User: The target is an endonuclease domain-containing protein from Actinomycetes, possibly just one domain of it: MGRVDMLVGSRLVIEVDSVAHHTDASAYSNDRRRDLELVSRGYLVVRITWHQVMYDWERVEQHILEIVGAGDHLGRVRAA
The starting binder is a nanobody: QVQLVESGGGLVQAGGSLRLSCAASGYTSSIYIMGWFRQAPGKEREGVAAMTTADGDTLYADSVKGRFTISRDKGKNTVYLQMDSLKPEDTATYYCAALTSTPIGGRLMHWGQGTQVTVSS

Predicted structure:
């Protein structure tokens, strides 16, 4: 199973985990390394689970749309 | 706009099969996930199956694993839900959904109108 990465606007990365209970230590470490790189380049990183997509999307969407409504999904990002 | 049209619902006896289809049209280039949700009367809507558009990775609710299969055609704008070994508990309105990477009409998740599946005992 993979992880879905969506770019909303120019800087908001939504990461959707393919498994709600991701326990592989190597995958966990790689995800943390990637998140740090993204944030260091100016991305906002929001991580949600497949459980949230499947059972709780209305609340998740409300928060994402608040970020978008504030314009925080826009802006410059840098090569690190 | 993104439009989703479901078809294939109906009445079936327990143990039977149905195949649902969902055709996406309009601004489909930003769709990242397509899937199926269902809602029985008096219950909250729940996810059934989902598929990523790029890699074709799938996820299923535990209650349908081994019985339901999500798939897509090569055009990537139509997904299917093959439902086998149906149980009365599967009775619900089934909705197609698409998750877009940009707000369209102020939404990231887009829904079809639903198709009824009724499983008689």
């Amino acid at each position: 199973m993979g992880r879905v990465d969506m770019l909303v606007g120019s800087r908001l990365v939504i990461e959707v985990d393919s498994v709600a209970h991701h326990t592989d230590a190597s995958a966990y470490s790689n995800d943390r390394r990637r998140d740090l790189e993204l944030v260091s380049r100016g991305y906002l990183v929001v991580r949600i689970t497949w459980h949230q997509v499947m059972y709780d999307w209305e609340r998740v969407e409300q928060h994402i749309l608040e970020i978008v409504g504030a314009g925080d999904h826009l802006g410059r990002v840098r090569a690190a | 706009q993104v439009q989703l049209v479901e078809s294939g619902g109906g009445l079936v006896q327990a143990g039977g099969s149905l195949r649902l289809s969902c055709a996406a049209s309009g601004y489909t280039s930003s769709i990242y996930i397509m899937g199926w949700f269902r809602q029985a009367p008096g219950k909250e809507r729940e996810g059934v199956a989902a598929m990523t558009t790029a890699d074709g990775d799938t996820l299923y609710a535990d209650s349908v694993k081994g019985r339901f299969t999500i798939s897509r055609d090569k055009g990537k704008n139509t997904v299917y839900l093959q439902m086998d070994s149906l149980k009365p508990e599967d009775t619900a309105t089934y909705y197609c959904a698409a998750l877009t990477s940009t707000p369209i009409g102020g939404r990231l998740m887009h829904w079809g109108q639903g198709t009824q599946v009724t499983v008689s005992s």
Where does it sit?

Expert: It covers the target's strand around Val4 and Met6, and a helical surface including Trp50, Met54, Trp57, Glu61, Ile64, Leu65 and Val68. All three CDR loops and some framework residues take part. Numbering runs sequentially along each chain, with no antibody scheme. The structures and outcomes here are model predictions, so experiments might tell a different story.

User: What does Y32F do in CDR1?

Expert: The variant scores level with the start and is not kept. The binder's Tyr32 lies against target Val4, Asp5 and Met6, and phenylalanine holds the latter two. Binder Asp55 also gains a salt bridge to target Arg3. The hydroxyl appears dispensable.

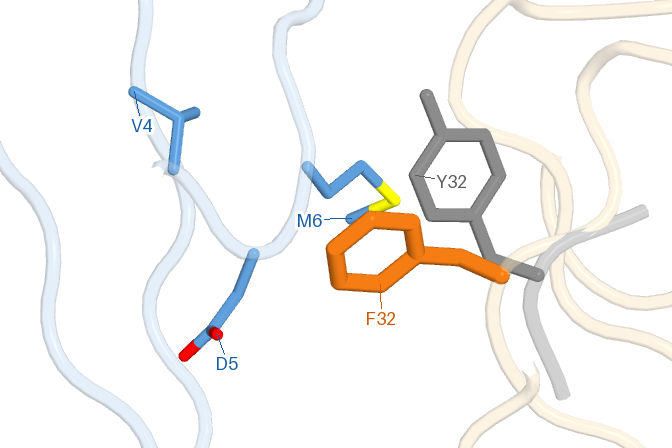
Y32F beside target Val4, Asp5 and Met6, with the old side chain gray, the new one orange and target residues blue. The close-ups each come from a single predicted structure, whose polar contacts are dashed; only those that persist from model to model count as bonds in the text.

User: And T52Q in CDR2?

Expert: Predicted affinity is essentially unchanged. Threonine touches target Val4, while the longer glutamine also reaches Arg3 and hydrogen-bonds to its backbone. That gain may be offset elsewhere, as binder Tyr32 loses target Val4, Ile33 loses target Trp50, and Arg45 loses its salt bridge to target Glu58.

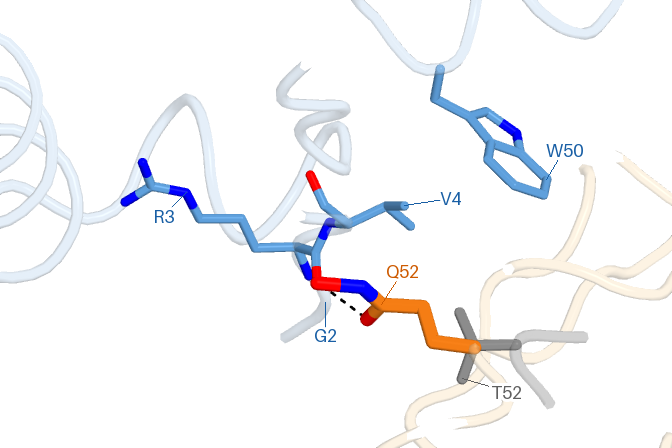
T52Q with target Arg3, Val4 and Trp50.

User: How does L108N fare in CDR3?

Expert: It scores far below the start. Leucine nestles against target Trp57 and Ile64, and its backbone hydrogen-bonds to Glu61. With asparagine, the model cannot place the binder reliably. Putting a polar amide on that oily patch probably removes a hydrophobic anchor.

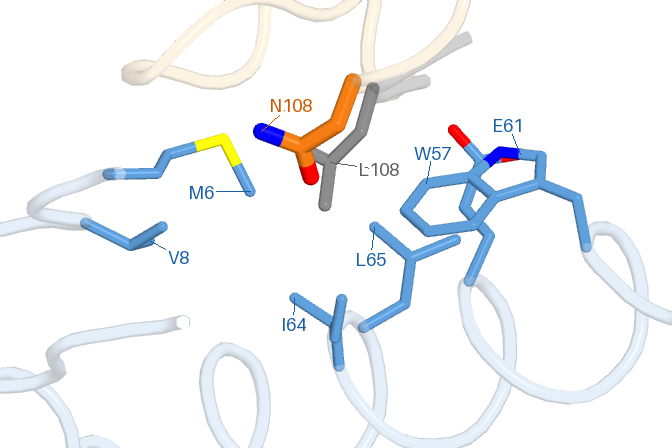
L108N among target Trp57, Glu61 and Ile64.

User: What about P103I, in the same loop?

Expert: This replacement is expected to enhance affinity, and the variant becomes the best design so far. Proline touches target Leu65 and Val68, whereas isoleucine touches only Val68, so the contacts alone don't explain the gain. A branched hydrophobe may fit this nonpolar surface better, or removing proline may relax the loop.

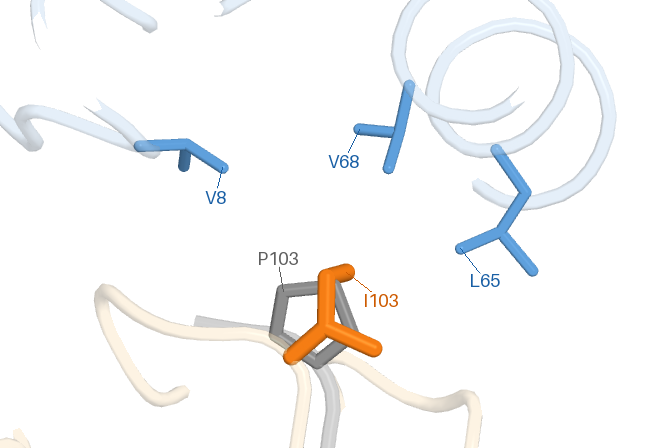
P103I near target Val8, Leu65 and Val68.

User: With Ile103 in place, what comes of A50G, L99K and S101K?

Expert: The variant is much less likely to bind, by the model. Beforehand, binder Ala50 meets target Trp50, Leu99 rests on target Met6 and Trp57, and Ser101 grazes target Met6, Leu7 and Val8. Afterwards, no dependable arrangement emerges. Burying lysines against hydrophobic side chains is a plausible cause, though the three replacements cannot be separated.

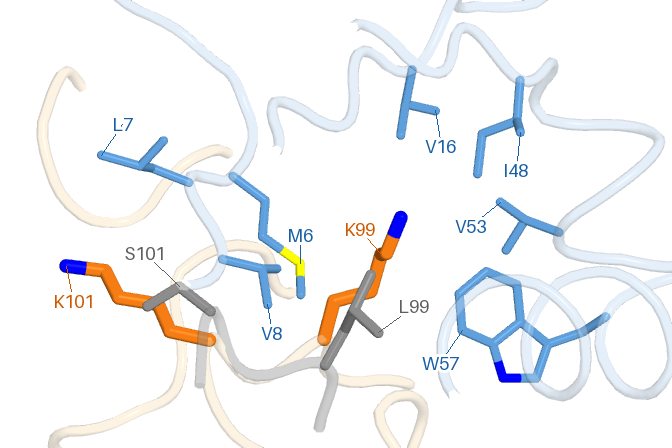
L99K and S101K near target Met6, Val8 and Trp57.

User: And Y32F with D57E and I103P?

Expert: Together they score below the best design so far. Phe32 keeps target Val4 and Met6 but not Asp5, Glu57 makes fuller contact with target Met1, and Pro103 meets target Leu65 instead of Val68. Binder Leu108 also settles against target Glu61. The return to proline is the natural suspect, since it undoes the earlier gain, but D57E is not tested alone.

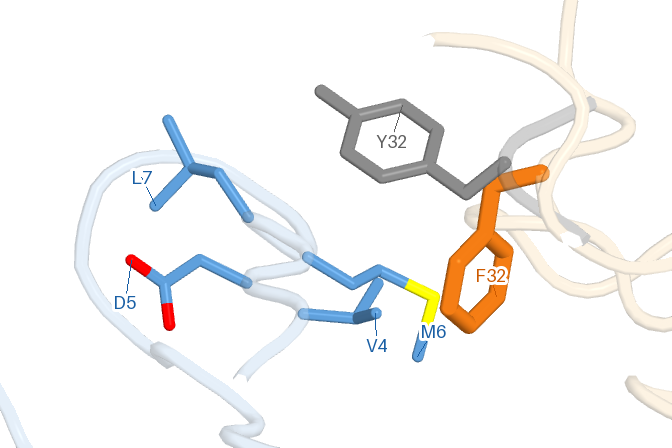
Y32F alongside target Val4, Asp5 and Met6.

User: What happens with T100S, G105N and G106N in CDR3?

Expert: By the model, this variant is more likely to bind, and all three replacements carry forward into the best design so far. Their own contacts hardly change: position 100 skims target Met6, 105 has no lasting contact, and 106 skims target Leu65. Binder Ile103, however, now reaches Leu65. Replacing two flexible glycines may steady the loop, although no single replacement can take the credit.

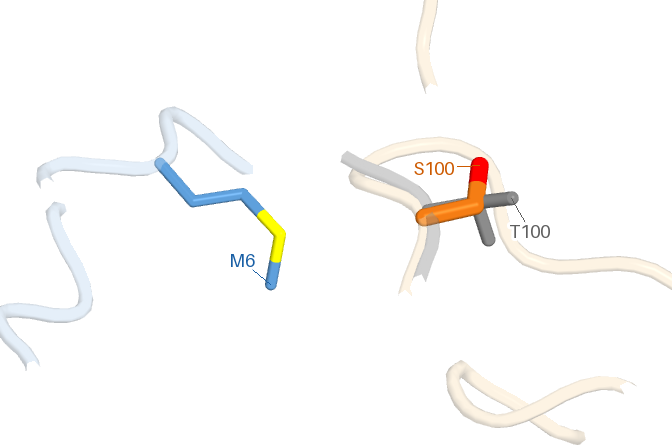
T100S next to target Met6.

User: What do I33Y, D57L and S101R do to that design?

Expert: They are expected to reduce affinity sharply. Tyr33 adds target Val16 to its contact with Trp50, Leu57 lets go of target Met1, and Arg101 keeps target Met6 while hydrogen-bonding to the Asp5 backbone. Binder Tyr32 gains a hydrogen bond to target Asp5, and Leu108 reaches target Met6. However, Tyr32 and Thr52 both lose target Val4, and Thr52 loses target Trp50. The bulkier side chains may push the binder out of position despite the new bonds.

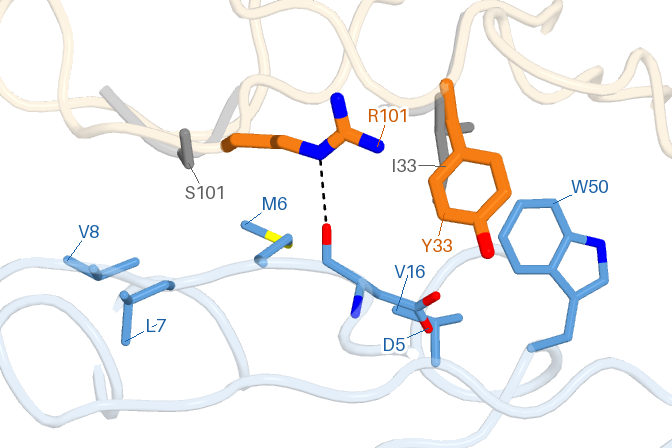
S101R and I33Y with target Asp5, Met6, Val16 and Trp50.

User: How about T52N?

Expert: It scores on a par with the best design so far, which stays as it is. Threonine here contacts target Val4 and Trp50, and asparagine trades Trp50 for Met1 at no evident cost.

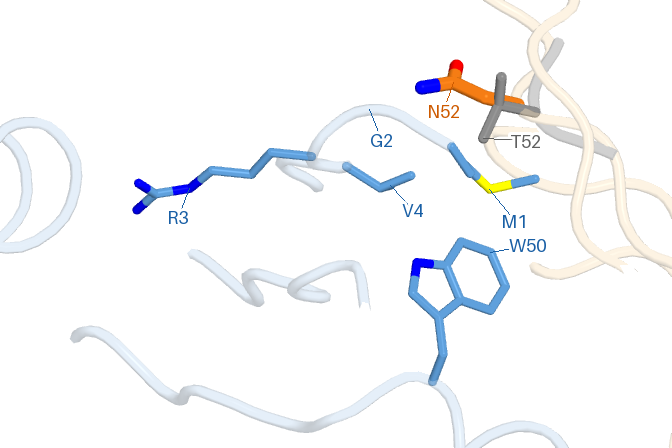
T52N beside target Met1, Val4 and Trp50.

User: And its neighbour, T53V?

Expert: The model finds binding about equally likely. Neither threonine nor valine stays in touch with the target, so exchanging a hydroxyl for a methyl group probably has little to act on.

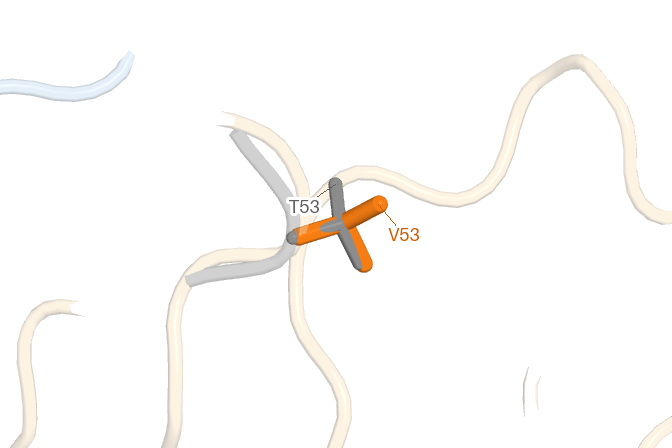
T53V, with no target residue close enough to be drawn.

User: What is the result of L108R?

Expert: A steep drop in affinity is expected. Leucine's contacts with target Trp57, Ile64 and Glu61 give way to a complex the model cannot settle on. Arginine might seem a good partner for Glu61, but leucine bonds to that residue through its backbone, and its side chain lies on hydrophobic ones. As with asparagine, a polar group seems poorly suited there.

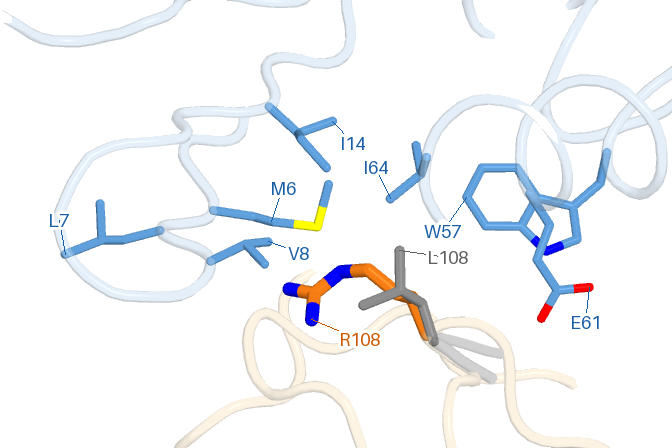
L108R among target Met6, Trp57, Glu61 and Ile64.

User: What about Y32I, D57G and N106D together?

Expert: This variant scores below the best design so far. Ile32 retains only target Met6, Gly57 merely brushes target Met1, and Asp106 grazes target Leu65 as asparagine does. Binder Thr52 shifts from target Val4 and Trp50 to Met1, and Thr58 forms a backbone hydrogen bond with Met1. Target Met6 loses binder Leu99 and gains Leu108. Losing the ring at 32 may contribute, but this combination doesn't isolate it.

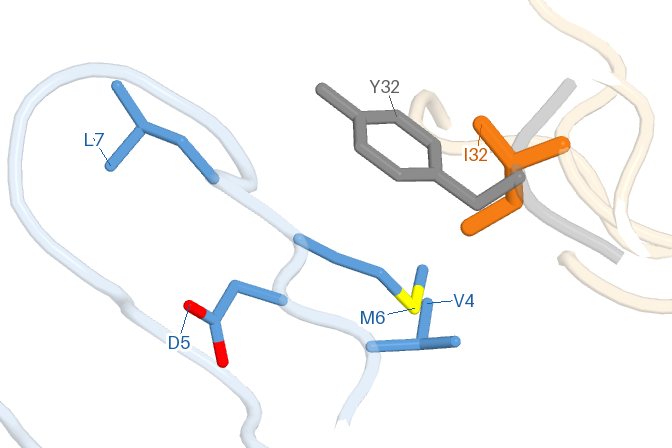
Y32I against target Val4, Asp5 and Met6.

User: And Y32H, T52E and L59F?

Expert: Expected affinity holds roughly steady, and none is kept. His32 preserves target Val4 and Met6 but not Asp5, and Glu52 preserves target Val4 and Trp50. Phe59 adds target Tyr55 to leucine's partners, Trp50 and Met54. Elsewhere, binder Ala50 gains target Met54, Leu108 exchanges target Trp57 for Leu65, and Asp57 loses target Met1. The gains and losses may cancel.

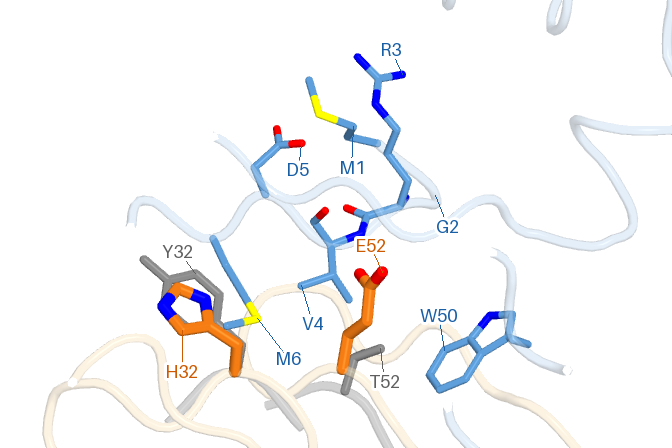
T52E and Y32H with target Val4, Met6 and Trp50.

User: What does D57S do alone?

Expert: It scores much the same as the best design so far. Serine touches target Met1 just as aspartate does, suggesting that this contact needs no negative charge.

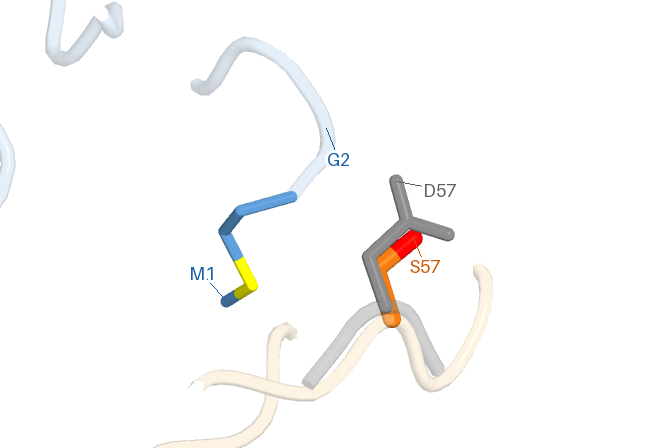
D57S near target Met1 and Gly2.

User: How does T52I compare?

Expert: Binding is neither more nor less likely, by the model. Isoleucine keeps target Val4 and Trp50 and adds Met1 and Gly2. Those extra contacts are with the end of the chain, which may be too mobile to reward them.

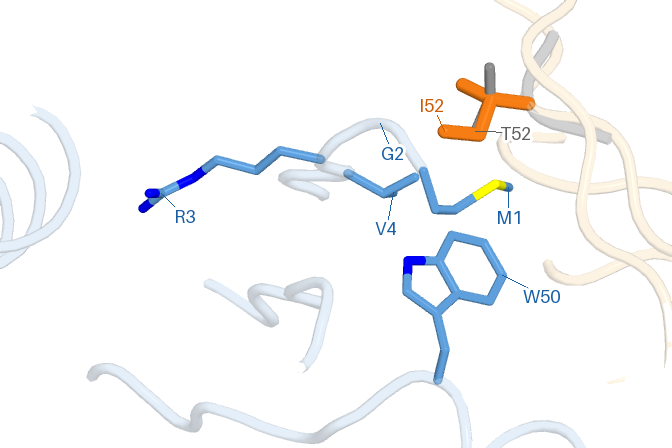
T52I beside target Met1, Gly2, Val4 and Trp50.

User: What comes of Y32F, I33F and S101R?

Expert: The combination scores far below the best design so far. Phe32 loses target Val4, while Phe33 adds target Val53 to Trp50. Where serine rests on target Met6, Arg101 hydrogen-bonds to the backbone of Val4, Asp5 and Leu7, but brings its positive charge near target Arg3. Binder Thr52 loses target Trp50, and Asp57 loses target Met1. Repulsion and crowding could both contribute, and the effects at 33 and 101 remain entangled.

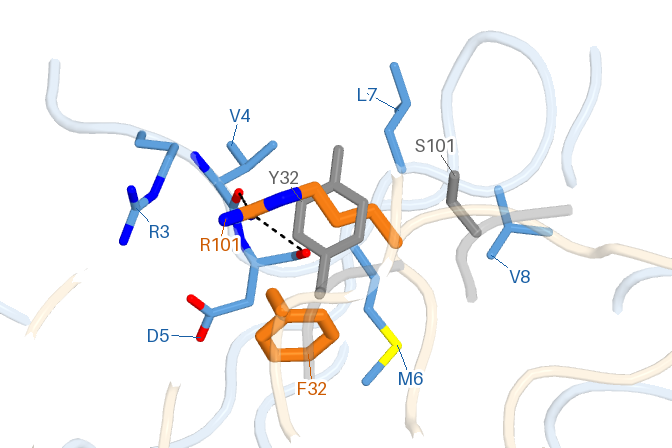
S101R and Y32F along target Arg3, Val4, Asp5, Met6 and Leu7.

User: And Y32P?

Expert: Proline is expected to reduce affinity. Of tyrosine's partners, target Val4, Asp5 and Met6, it keeps only Met6. Binder Ser101 also loses target Met6, and Ile103 loses target Leu65. An aromatic ring probably spans this strand better, and proline may distort CDR1 too.

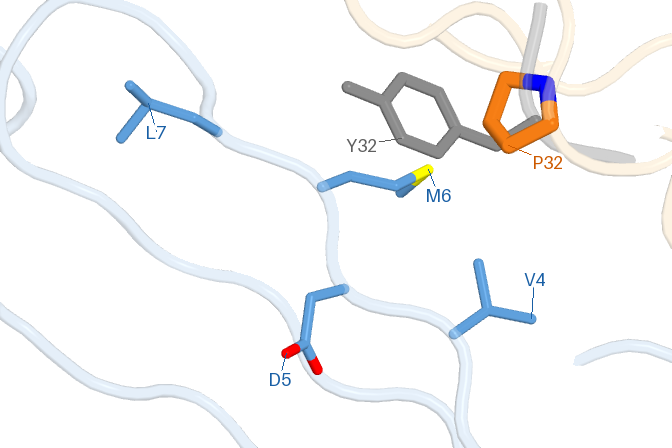
Y32P with target Val4, Asp5 and Met6.

User: What about S101M?

Expert: The model rates this variant far less likely to bind. Methionine still touches target Met6, but binder Thr52 loses target Val4 and Asp57 loses target Met1. Methionine is uncharged, so size looks like the problem, which also fits the variants carrying lysine or arginine here.

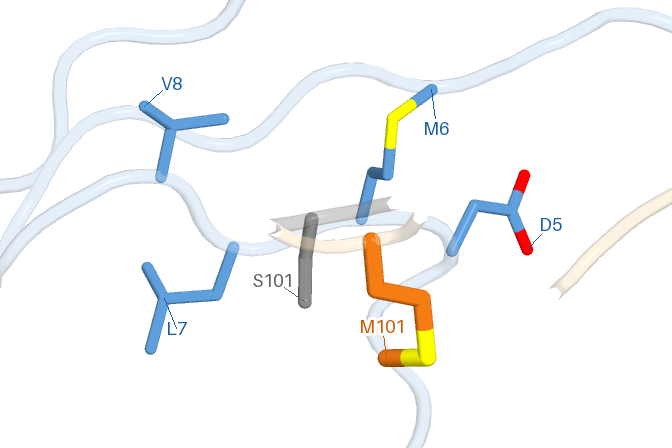
S101M next to target Met6, Leu7 and Val8.

User: How does Y32F fare on the best design so far?

Expert: It scores about level again and is not adopted. Phenylalanine keeps all of tyrosine's partners, target Val4, Asp5 and Met6, supporting the idea that the ring matters more than the hydroxyl.

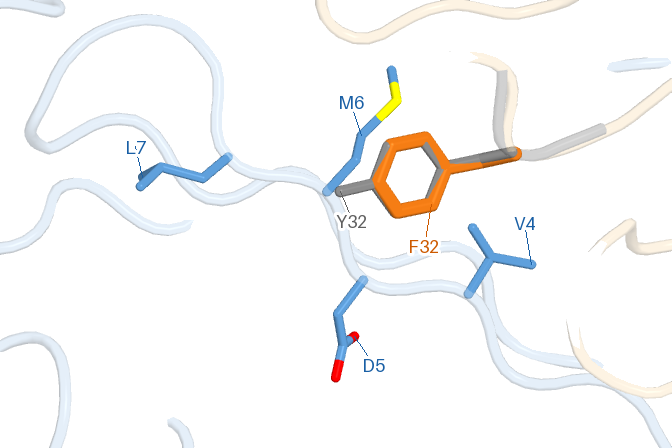
Y32F over target Val4, Asp5 and Met6.

User: Which design comes out best overall?

Expert: The one carrying T100S, P103I, G105N and G106N, all in CDR3. It scores far above the start, with a moderately confident predicted interface in which its Ile103 touches target Val8, Leu65 and Val68.

Its sequence is: QVQLVESGGGLVQAGGSLRLSCAASGYTSSIYIMGWFRQAPGKEREGVAAMTTADGDTLYADSVKGRFTISRDKGKNTVYLQMDSLKPEDTATYYCAALSSTIINNRLMHWGQGTQVTVSS

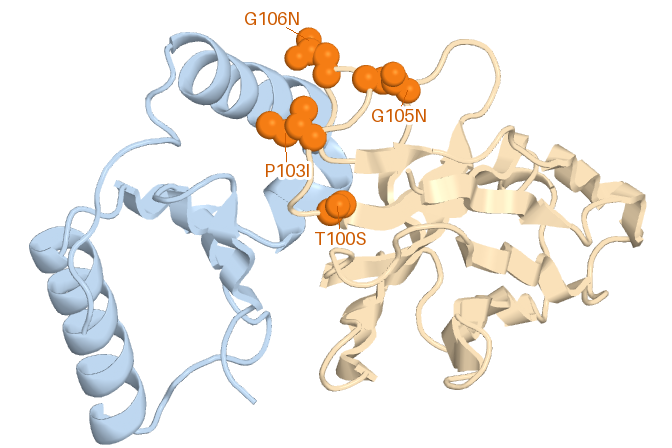
The final complex, with the target pale blue, the binder pale orange and side chains that differ from the start as orange spheres.

User: So what does this target want from a binder?

Expert: The predictions favor hydrophobic CDR3 side chains on the target's helices: leucine at 108 against Trp57 and Ile64, and isoleucine over proline at 103. Binder Leu99 and Met109 also cover target Trp57, while target Glu61 takes a salt bridge from Arg107 and backbone hydrogen bonds from 108 and 109. Ser100, Asn105 and Asn106 are favored as a set, perhaps for loop shape.

Along the target's strand, the predictions favor an aromatic ring at binder position 32 and a small residue at 101. Binder Ile33, Leu59 and Phe37 cover target Trp50 and Met54, though none is varied alone. Position 52 accepts varied side chains, and 53 and 57 tolerate modest changes without benefit.

The replacements to avoid are polar or charged residues at 108, long side chains at 101 and proline at 32. Lysine at 99 and aromatic rings at 33 are suspect, but appear only alongside a bulky residue at 101. Extra contacts or hydrogen bonds do not by themselves raise predicted affinity, particularly when existing hydrophobic contacts are lost.